Researcher: What surface does the binder cover on this PilZ domain-containing protein from Desulfoluna?

The target: MLDTILVKEDLQAFITCPSCHRVKEQDVSTFMGVECHVKIRCRCSCGHSFHVQLERRQFLRKDVSLPVVCKIEERGYRLSGTVTDLSQSGLRVRLVTSVPLEVGMRVDLSFHLDDRDHSLVEKFGTIRSISDLEVGMAFDSTQHYGKLGLYIEFH

The starting binder: NGWRFFMEPEKLLKILEAYDDPEIAMKLFHKNFYYEDEDGFIMYPEFTFEQAIKFLKLFIKKQ

Backbone model:
Amino acid sequence: MLDTILVKEDLQAFITCPSCHRVKEQDVSTFMGVECHVKIRCRCSCGHSFHVQLERRQFLRKDVSLPVVCKIEERGYRLSGTVTDLSQSGLRVRLVTSVPLEVGMRVDLSFHLDDRDHSLVEKFGTIRSISDLEVGMAFDSTQHYGKLGLYIEFH
Amino acid sequence: NGWRFFMEPEKLLKILEAYDDPEIAMKLFHKNFYYEDEDGFIMYPEFTFEQAIKFLKLFIKKQ
Repeated sequence: MLDTILVKEDLQAFITCPSCHRVKEQDVSTFMGVECHVKIRCRCSCGHSFHVQLERRQFLRKDVSLPVVCKIEERGYRLSGTVTDLSQSGLRVRLVTSVPLEVGMRVDLSFHLDDRDHSLVEKFGTIRSISDLEVGMAFDSTQHYGKLGLYIEFH
Repeated sequence: NGWRFFMEPEKLLKILEAYDDPEIAMKLFHKNFYYEDEDGFIMYPEFTFEQAIKFLKLFIKKQ
């Protein structure tokens, strides 16, 4: 049976040798650069060989088109745009107009889902990427409940 | 870095991209490539063909 090891968000993995029970905290960033899961044959310094599968959590992105208001309190901005994709970890917004933005800015997000009830979503995010009018944001928490959580998982 | 190559990464990439039989090419890849840390812990990634191509391009670009 192939043991599966969940890679931590800092790209560290705890690998335990099944023979000598030594636990190694290993930087696996070089392995996870190609995919979210990689099969590896390991040889412990004790001489034992074994297999593991490294898995990095990857949240599926949904293509959407949802009008959004982004408020950046730090700068007093109130920006209109469209959410173009959405996942449990964040979203991407195409803004109507270009303004001076920086990676790391906190954004108050307000948008309606295109579900049956047109549910209102208000979440906090942090800017992670900026390319022209396209802004990628990470939610401050990947824990979602209520209509947003159901929408991400099932819609 | 901890990566060990028995063949230059650029040469290995060209072989993989040009080879008529990817299964034979990947056997060569796995024989020529591993990771070793300072404690003698060794890891042999078992990449698919697509993963190996992507990895080599990224590795060469970062050098």

Modeller: It lies along the edge of a sheet, pairing backbones with target Lys39, Arg41 and Arg43, and covers a neighbouring patch around target Phe31 and Val34. All structures and outcomes here are computed predictions, not measurements.

Researcher: The first change is F55K, in a binder helix where phenylalanine rests on target Val34. Is predicted binding enhanced?

Modeller: No, diminished, and no reliable pose emerges. A charged side chain probably suits this greasy patch poorly. The starting binder remains the parent sequence.

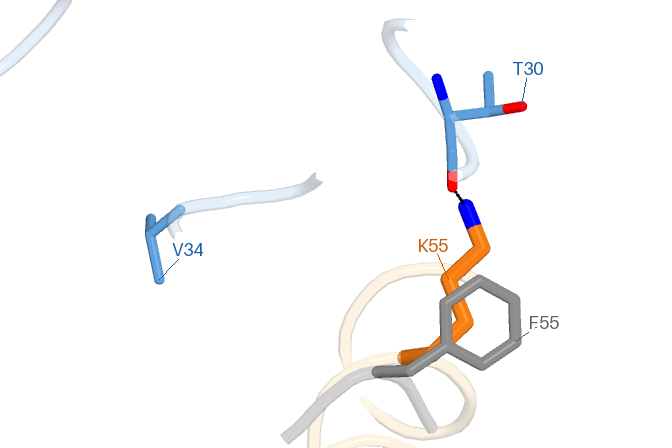
F55K near target Thr30 and Val34, with the old side chain gray, the new one orange and target residues blue. Dashes in these pictures mark polar contacts in a single prediction; the discussion ignores those that don't recur across predictions.

Researcher: In D39E/K54I, the loop aspartate has salt bridges to target Arg22 and Lys24, and the helix lysine touches target Val34 and hydrogen-bonds to its backbone. How does modelled binding change?

Modeller: It improves, making this the parent sequence. Yet binder Glu39 only grazes target Ser45, and binder Ile54 only grazes target Val34. Binder Tyr35 gains contact with target Gln26, but the contacts don't really explain the improvement.

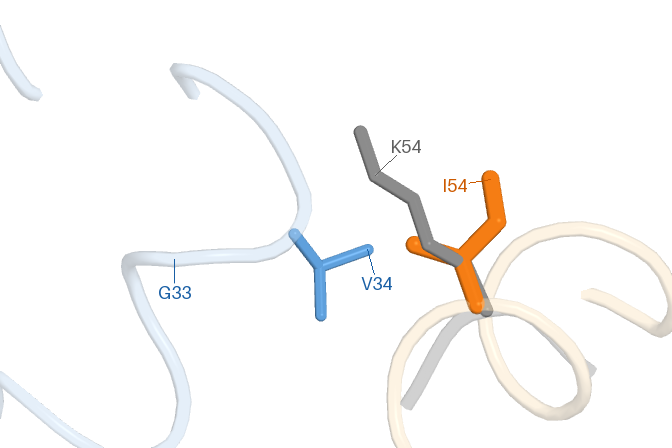
K54I beside target Gly33 and Val34.

Researcher: F41L/F55E replaces the rings lying against target Cys42, Cys44 and Phe50, and against target Val34. Does that raise, lower or preserve predicted binding?

Modeller: It lowers it sharply, leaving no dependable pose. Leucine offers less surface and glutamate brings charge to a nonpolar patch; either could be responsible.

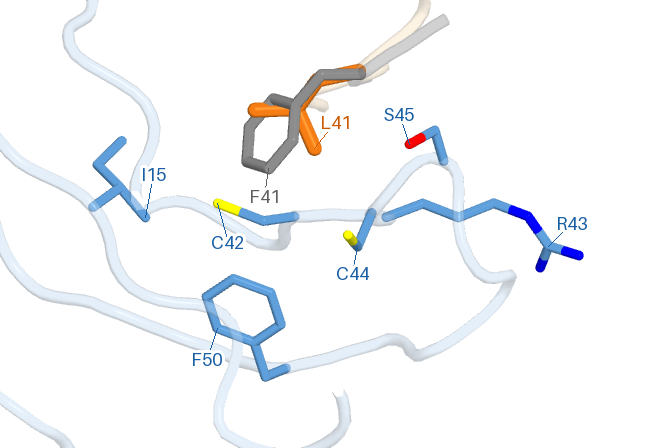
F41L laid onto the earlier pose, near target Cys42, Cys44 and Phe50.

Researcher: With F41W/F55M at those same sites, is the binder expected to attach better?

Modeller: No, about as before, so the parent sequence stays. Binder Trp41 keeps target Cys44 and Phe50 and reaches Arg22, Lys24 and Arg43, while binder Met55 settles on target Phe31. The changes could be neutral or could cancel.

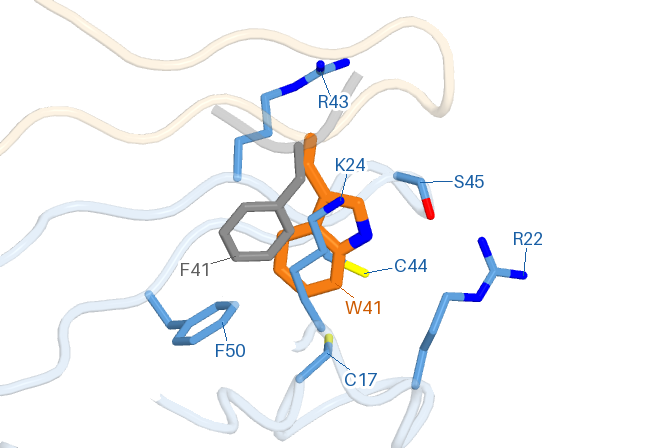
F41W among target Arg22, Lys24, Arg43, Cys44 and Phe50.

Researcher: F41K puts lysine on the binder's pairing strand, where phenylalanine meets target Cys42, Cys44 and Phe50. Is the prediction better, worse or a tie?

Modeller: Far worse, with no trustworthy pose. Lysine likely fails to cover those nonpolar residues and brings positive charge near target Lys24 and Arg43.

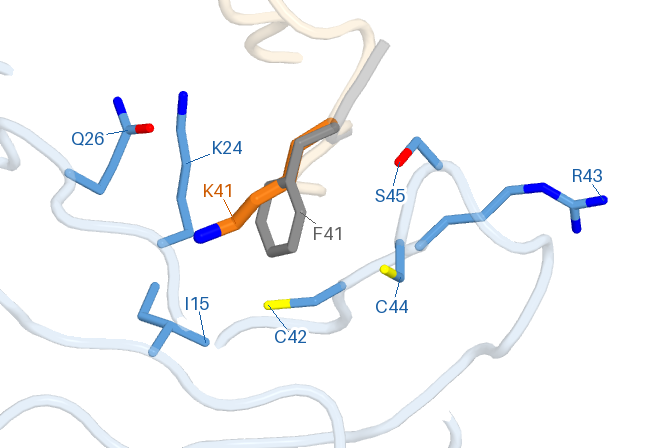
F41K laid onto the earlier pose, near target Lys24, Cys42, Arg43 and Cys44.

Researcher: Does F41W alone, replacing that same ring, enhance computed binding?

Modeller: Yes, and it joins the parent sequence. Tryptophan spans target Arg22, Lys24, Cys44, Ser45 and Phe50. Its broad ring plausibly covers both the nonpolar floor and the hydrocarbon stems of the basic residues. This suggests F55M cancelled the benefit earlier.

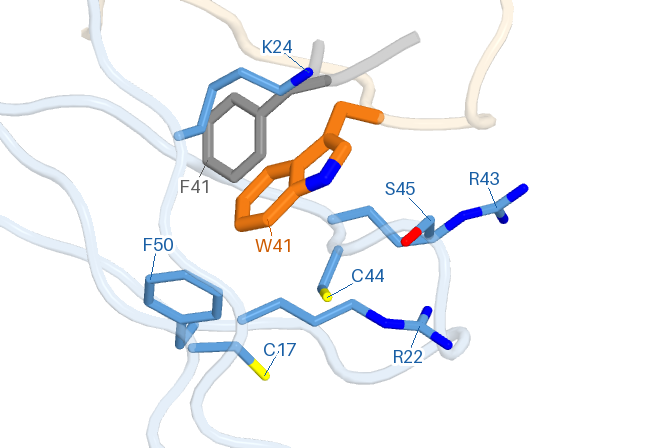
F41W, with the old binder laid onto the new pose, among target Arg22, Lys24, Cys44, Ser45 and Phe50.

Researcher: In I42A/F55H, the isoleucine touches target Arg43 and pairs with its backbone, while the phenylalanine now covers target Thr30, Phe31 and Val34. What happens to predicted binding?

Modeller: It stays about level, and neither change is kept. Alanine preserves the backbone bond, which needs no particular side chain. Histidine lies on target Thr30 and Phe31 and hydrogen-bonds to the Thr30 backbone, so another ring may serve here.

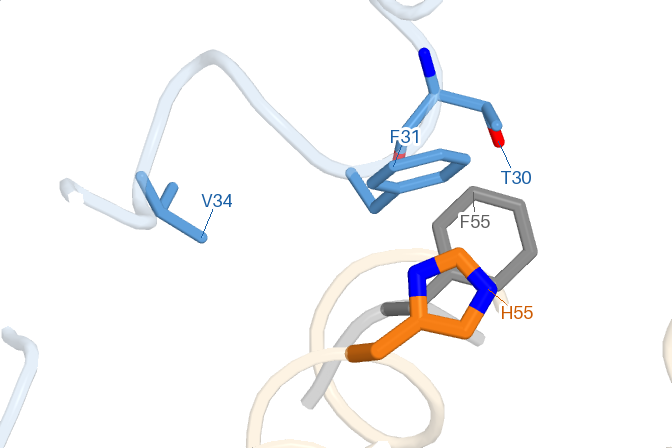
F55H beside target Thr30, Phe31 and Val34.

Researcher: E46W/F55S replaces that phenylalanine and a loop glutamate, which pairs backbones with target Lys39 and forms a salt bridge with target Arg41. Does modelled binding rise, fall or hold?

Modeller: It falls steeply. Tryptophan keeps the backbone bond and lies against target Lys39, Ile40, Arg41 and His51, but serine just brushes target Thr30. Uncovering the nonpolar patch is a plausible cause, though the salt bridge goes too.

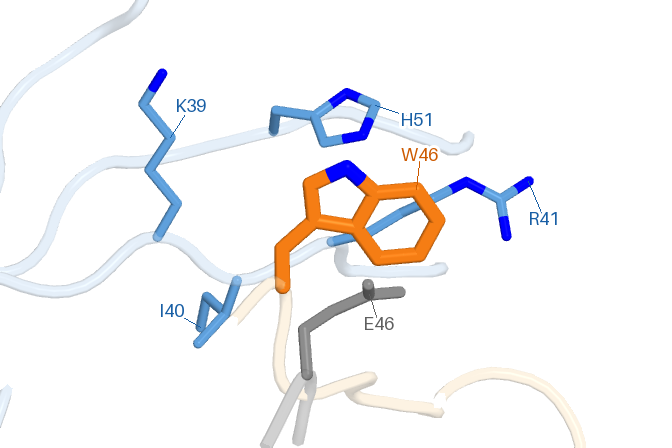
E46W among target Lys39, Ile40, Arg41 and His51.

Researcher: K57P changes a helix lysine that only skims target Val103. Is the binder predicted to attach better?

Modeller: No, much less well. Proline makes no lasting target contact, but there is little to lose. Lacking a backbone amide hydrogen, it probably distorts the helix carrying binder Phe55.

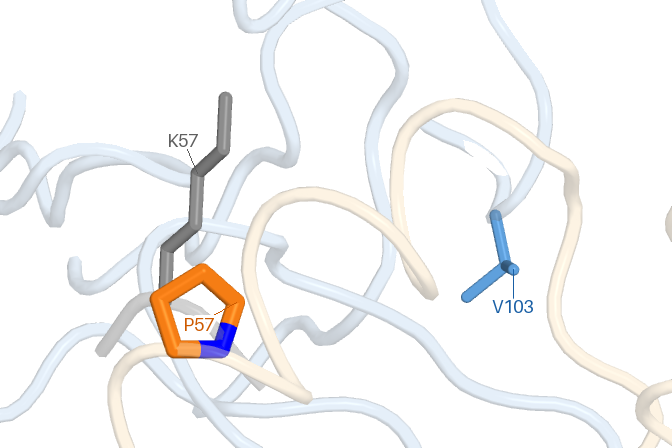
K57P near target Val103.

Researcher: In I54K/L58I, on the same helix, the isoleucine touches target Val34 and Val103, and the leucine touches target Arg128. Better, worse or a tie in the prediction?

Modeller: Better, and both enter the parent sequence. The restored binder Lys54 leans on target Val34, while binder Ile58 fits against target Val34 and Val103. Isoleucine there may cover the valines well while lysine keeps its charge in water, but neither change is tested alone.

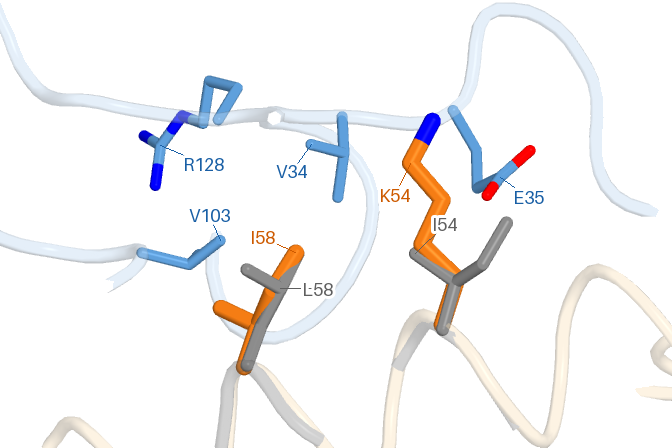
L58I and I54K, with the old binder laid onto the new pose, near target Val34, Glu35, Val103 and Arg128.

Researcher: W41R/P45Y alters the pairing strand, where tryptophan contacts target Lys24, Arg43, Cys44 and Phe50, and proline contacts target Phe31. Is computed binding enhanced?

Modeller: No, greatly diminished, without a credible pose. Arginine may clash electrically with its basic neighbours, as lysine seems to, and tyrosine may crowd target Phe31. Their effects can't be separated.

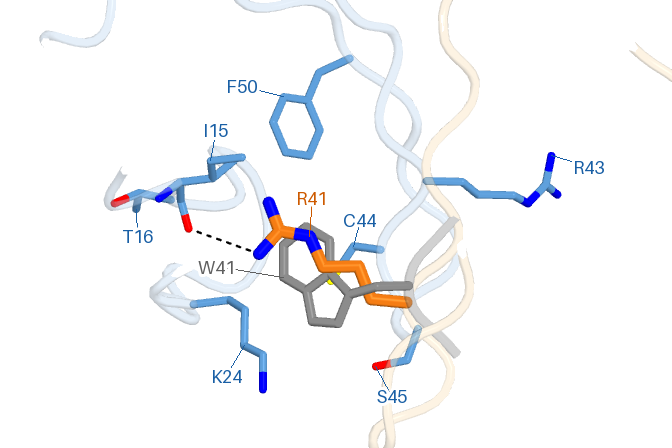
W41R near target Lys24, Arg43, Cys44 and Phe50.

Researcher: In W3K/G40N, the first strand's tryptophan rests on target Gln26 and Phe31 and hydrogen-bonds to the Asp27 backbone. The glycine lightly touches target Arg43, Cys44 and Ser45. What is the expected effect?

Modeller: Binding erodes badly in the model. Lysine finds no stable contact, and asparagine stays as marginal as glycine. Losing the ring could explain it, as could straining the backbone where the binder turns into its pairing strand.

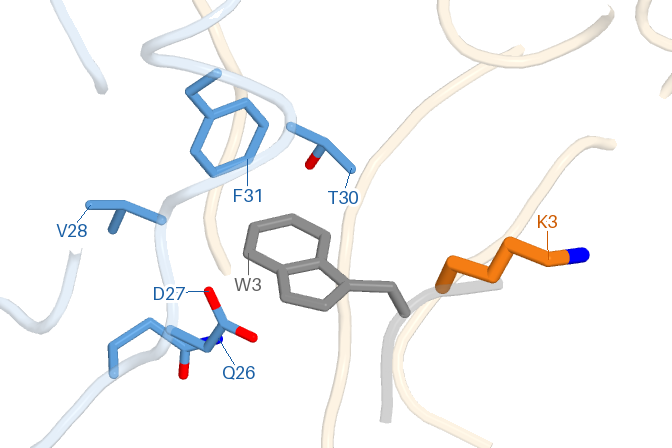
W3K near target Gln26, Asp27 and Phe31.

Researcher: G40V/F59S changes that glycine and a helix phenylalanine resting on target Thr30. Is predicted binding raised, lowered or preserved?

Modeller: Lowered, by a lot. Valine adds no real contact, and serine hardly reaches target Thr30. Both variants lacking binder Gly40 fare poorly, hinting that the turn needs its flexibility, but each also removes an aromatic ring.

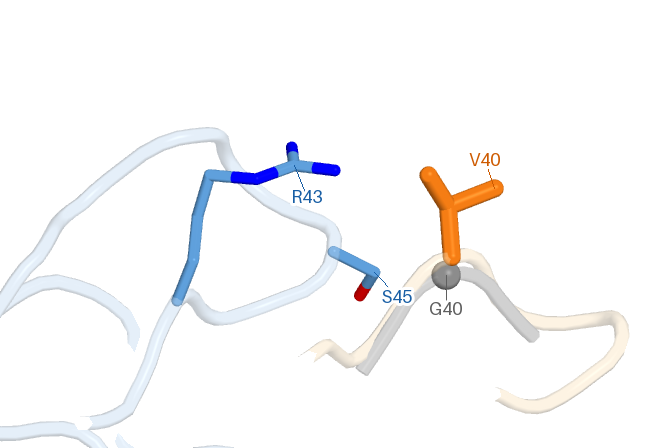
G40V beside target Arg43 and Ser45.

Researcher: In N1Q/Y35F, the terminal asparagine grazes target Gln26, and the strand tyrosine lies on target Lys24 and Gln26, hydrogen-bonding to Lys24. Should the binder attach better?

Modeller: No, the prediction is about as before, and the parent sequence stands. Glutamine has no regular contact, and phenylalanine shifts to target Phe31. The tyrosine's hydrogen bond appears dispensable, perhaps offset by the new packing.

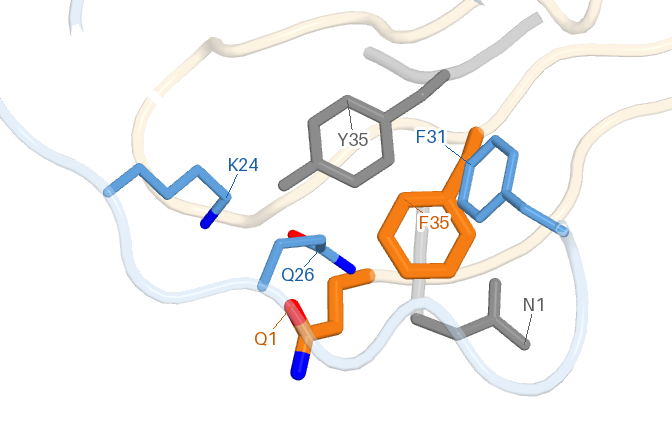
Y35F and N1Q near target Lys24, Gln26 and Phe31.

Researcher: M43I changes a methionine on the pairing strand that reaches target Ile15, Lys24, Gln26, Ile40 and Cys42. How would you tag the prediction: better, worse or tie?

Modeller: Much worse. Isoleucine retains target Gln26, Ile40 and Cys42 but loses Ile15 and Lys24. Although equally greasy, it is shorter and branched, and apparently can't fill the pocket as flexible methionine does.

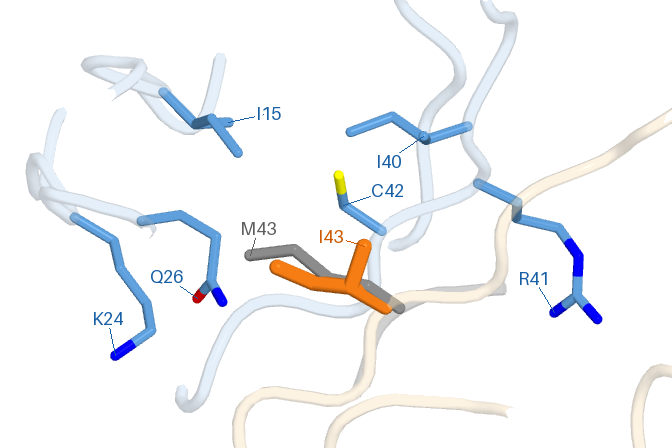
M43I among target Ile15, Lys24, Gln26, Ile40 and Cys42.

Researcher: F33Y adds a hydroxyl to a strand ring sitting on target Thr30 and Phe31. Does it enhance modelled binding?

Modeller: No, it diminishes it greatly. Tyrosine holds no steady target contact, and the hydrogen bonds of binder Trp3 and Tyr35 switch partners. The hydroxyl may not fit this snug, nonpolar spot.

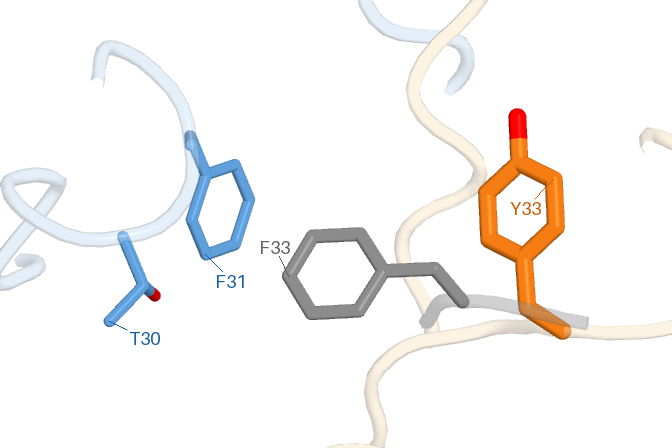
F33Y near target Thr30 and Phe31.

Researcher: Take E46W alone. The glutamate now has salt bridges to target Lys39 and Arg41, a hydrogen bond to His51 and its backbone bond to Lys39. How does predicted binding respond?

Modeller: It is essentially unaltered, so glutamate stays. Tryptophan keeps the backbone bond and packs against those same residues, perhaps making up for the salt bridges. That points to F55S in the earlier paired round, though the parent sequence differs.

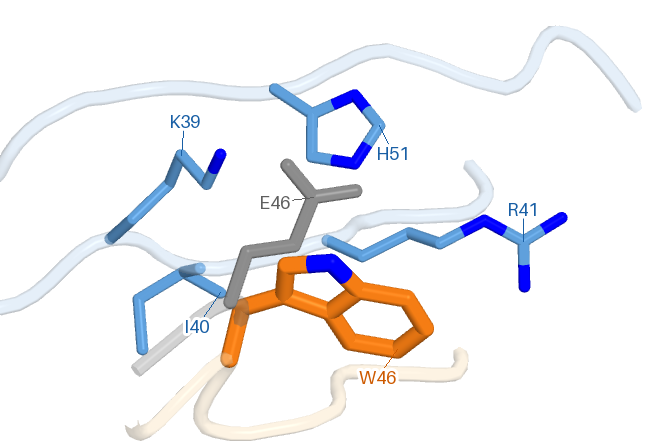
E46W against target Lys39, Arg41 and His51.

Researcher: K61Q replaces a helix lysine forming a salt bridge with target Glu102. Does it raise, lower or preserve computed binding?

Modeller: It preserves it, and isn't adopted. Glutamine merely brushes target Val103. The bridge sits at the rim, where water probably weakens its contribution.

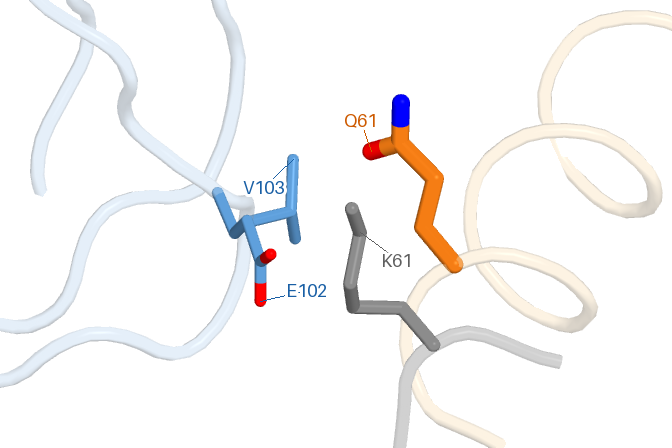
K61Q near target Glu102 and Val103.

Researcher: Which design comes out best overall?

Modeller: The one carrying D39E/F41W/L58I, with Lys54 restored. It is predicted to bind far better than the start, with a confidently modelled interface.

Its sequence: NGWRFFMEPEKLLKILEAYDDPEIAMKLFHKNFYYEDEEGWIMYPEFTFEQAIKFLKIFIKKQ

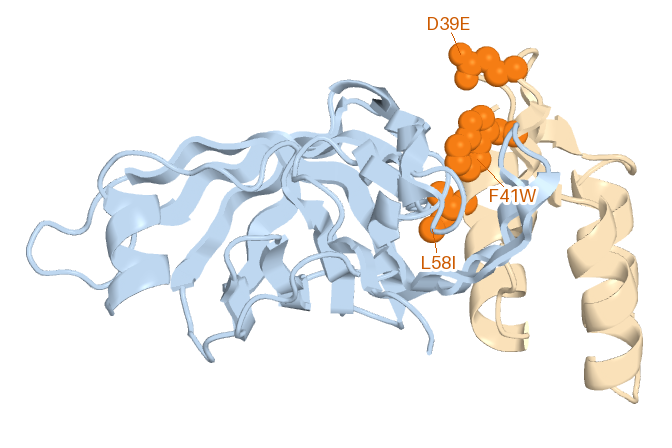
The final complex, with the target pale blue, the binder pale orange and side chains that differ from the start as orange spheres.

Researcher: So what does this target want from a binder?

Modeller: The predictions favor a strand paired with target Lys39, Arg41 and Arg43, carrying a large aromatic at binder position 41, preferably tryptophan, and a long, flexible methionine at 43. Over target Thr30 and Phe31, they favor phenylalanine at binder position 33 and a ring at 55. Binder Ile58 against target Val34 and Val103 also looks useful, as do binder Trp3, Gly40 and Phe59, though that evidence comes from paired changes.

The side chains at binder positions 35, 42, 46 and 61 seem more forgiving, and the salt bridges tested appear replaceable. The predictions argue against positive charge at binder position 41, charged or tiny residues at 55, isoleucine at 43, a hydroxyl at 33 and proline within the contacting helix.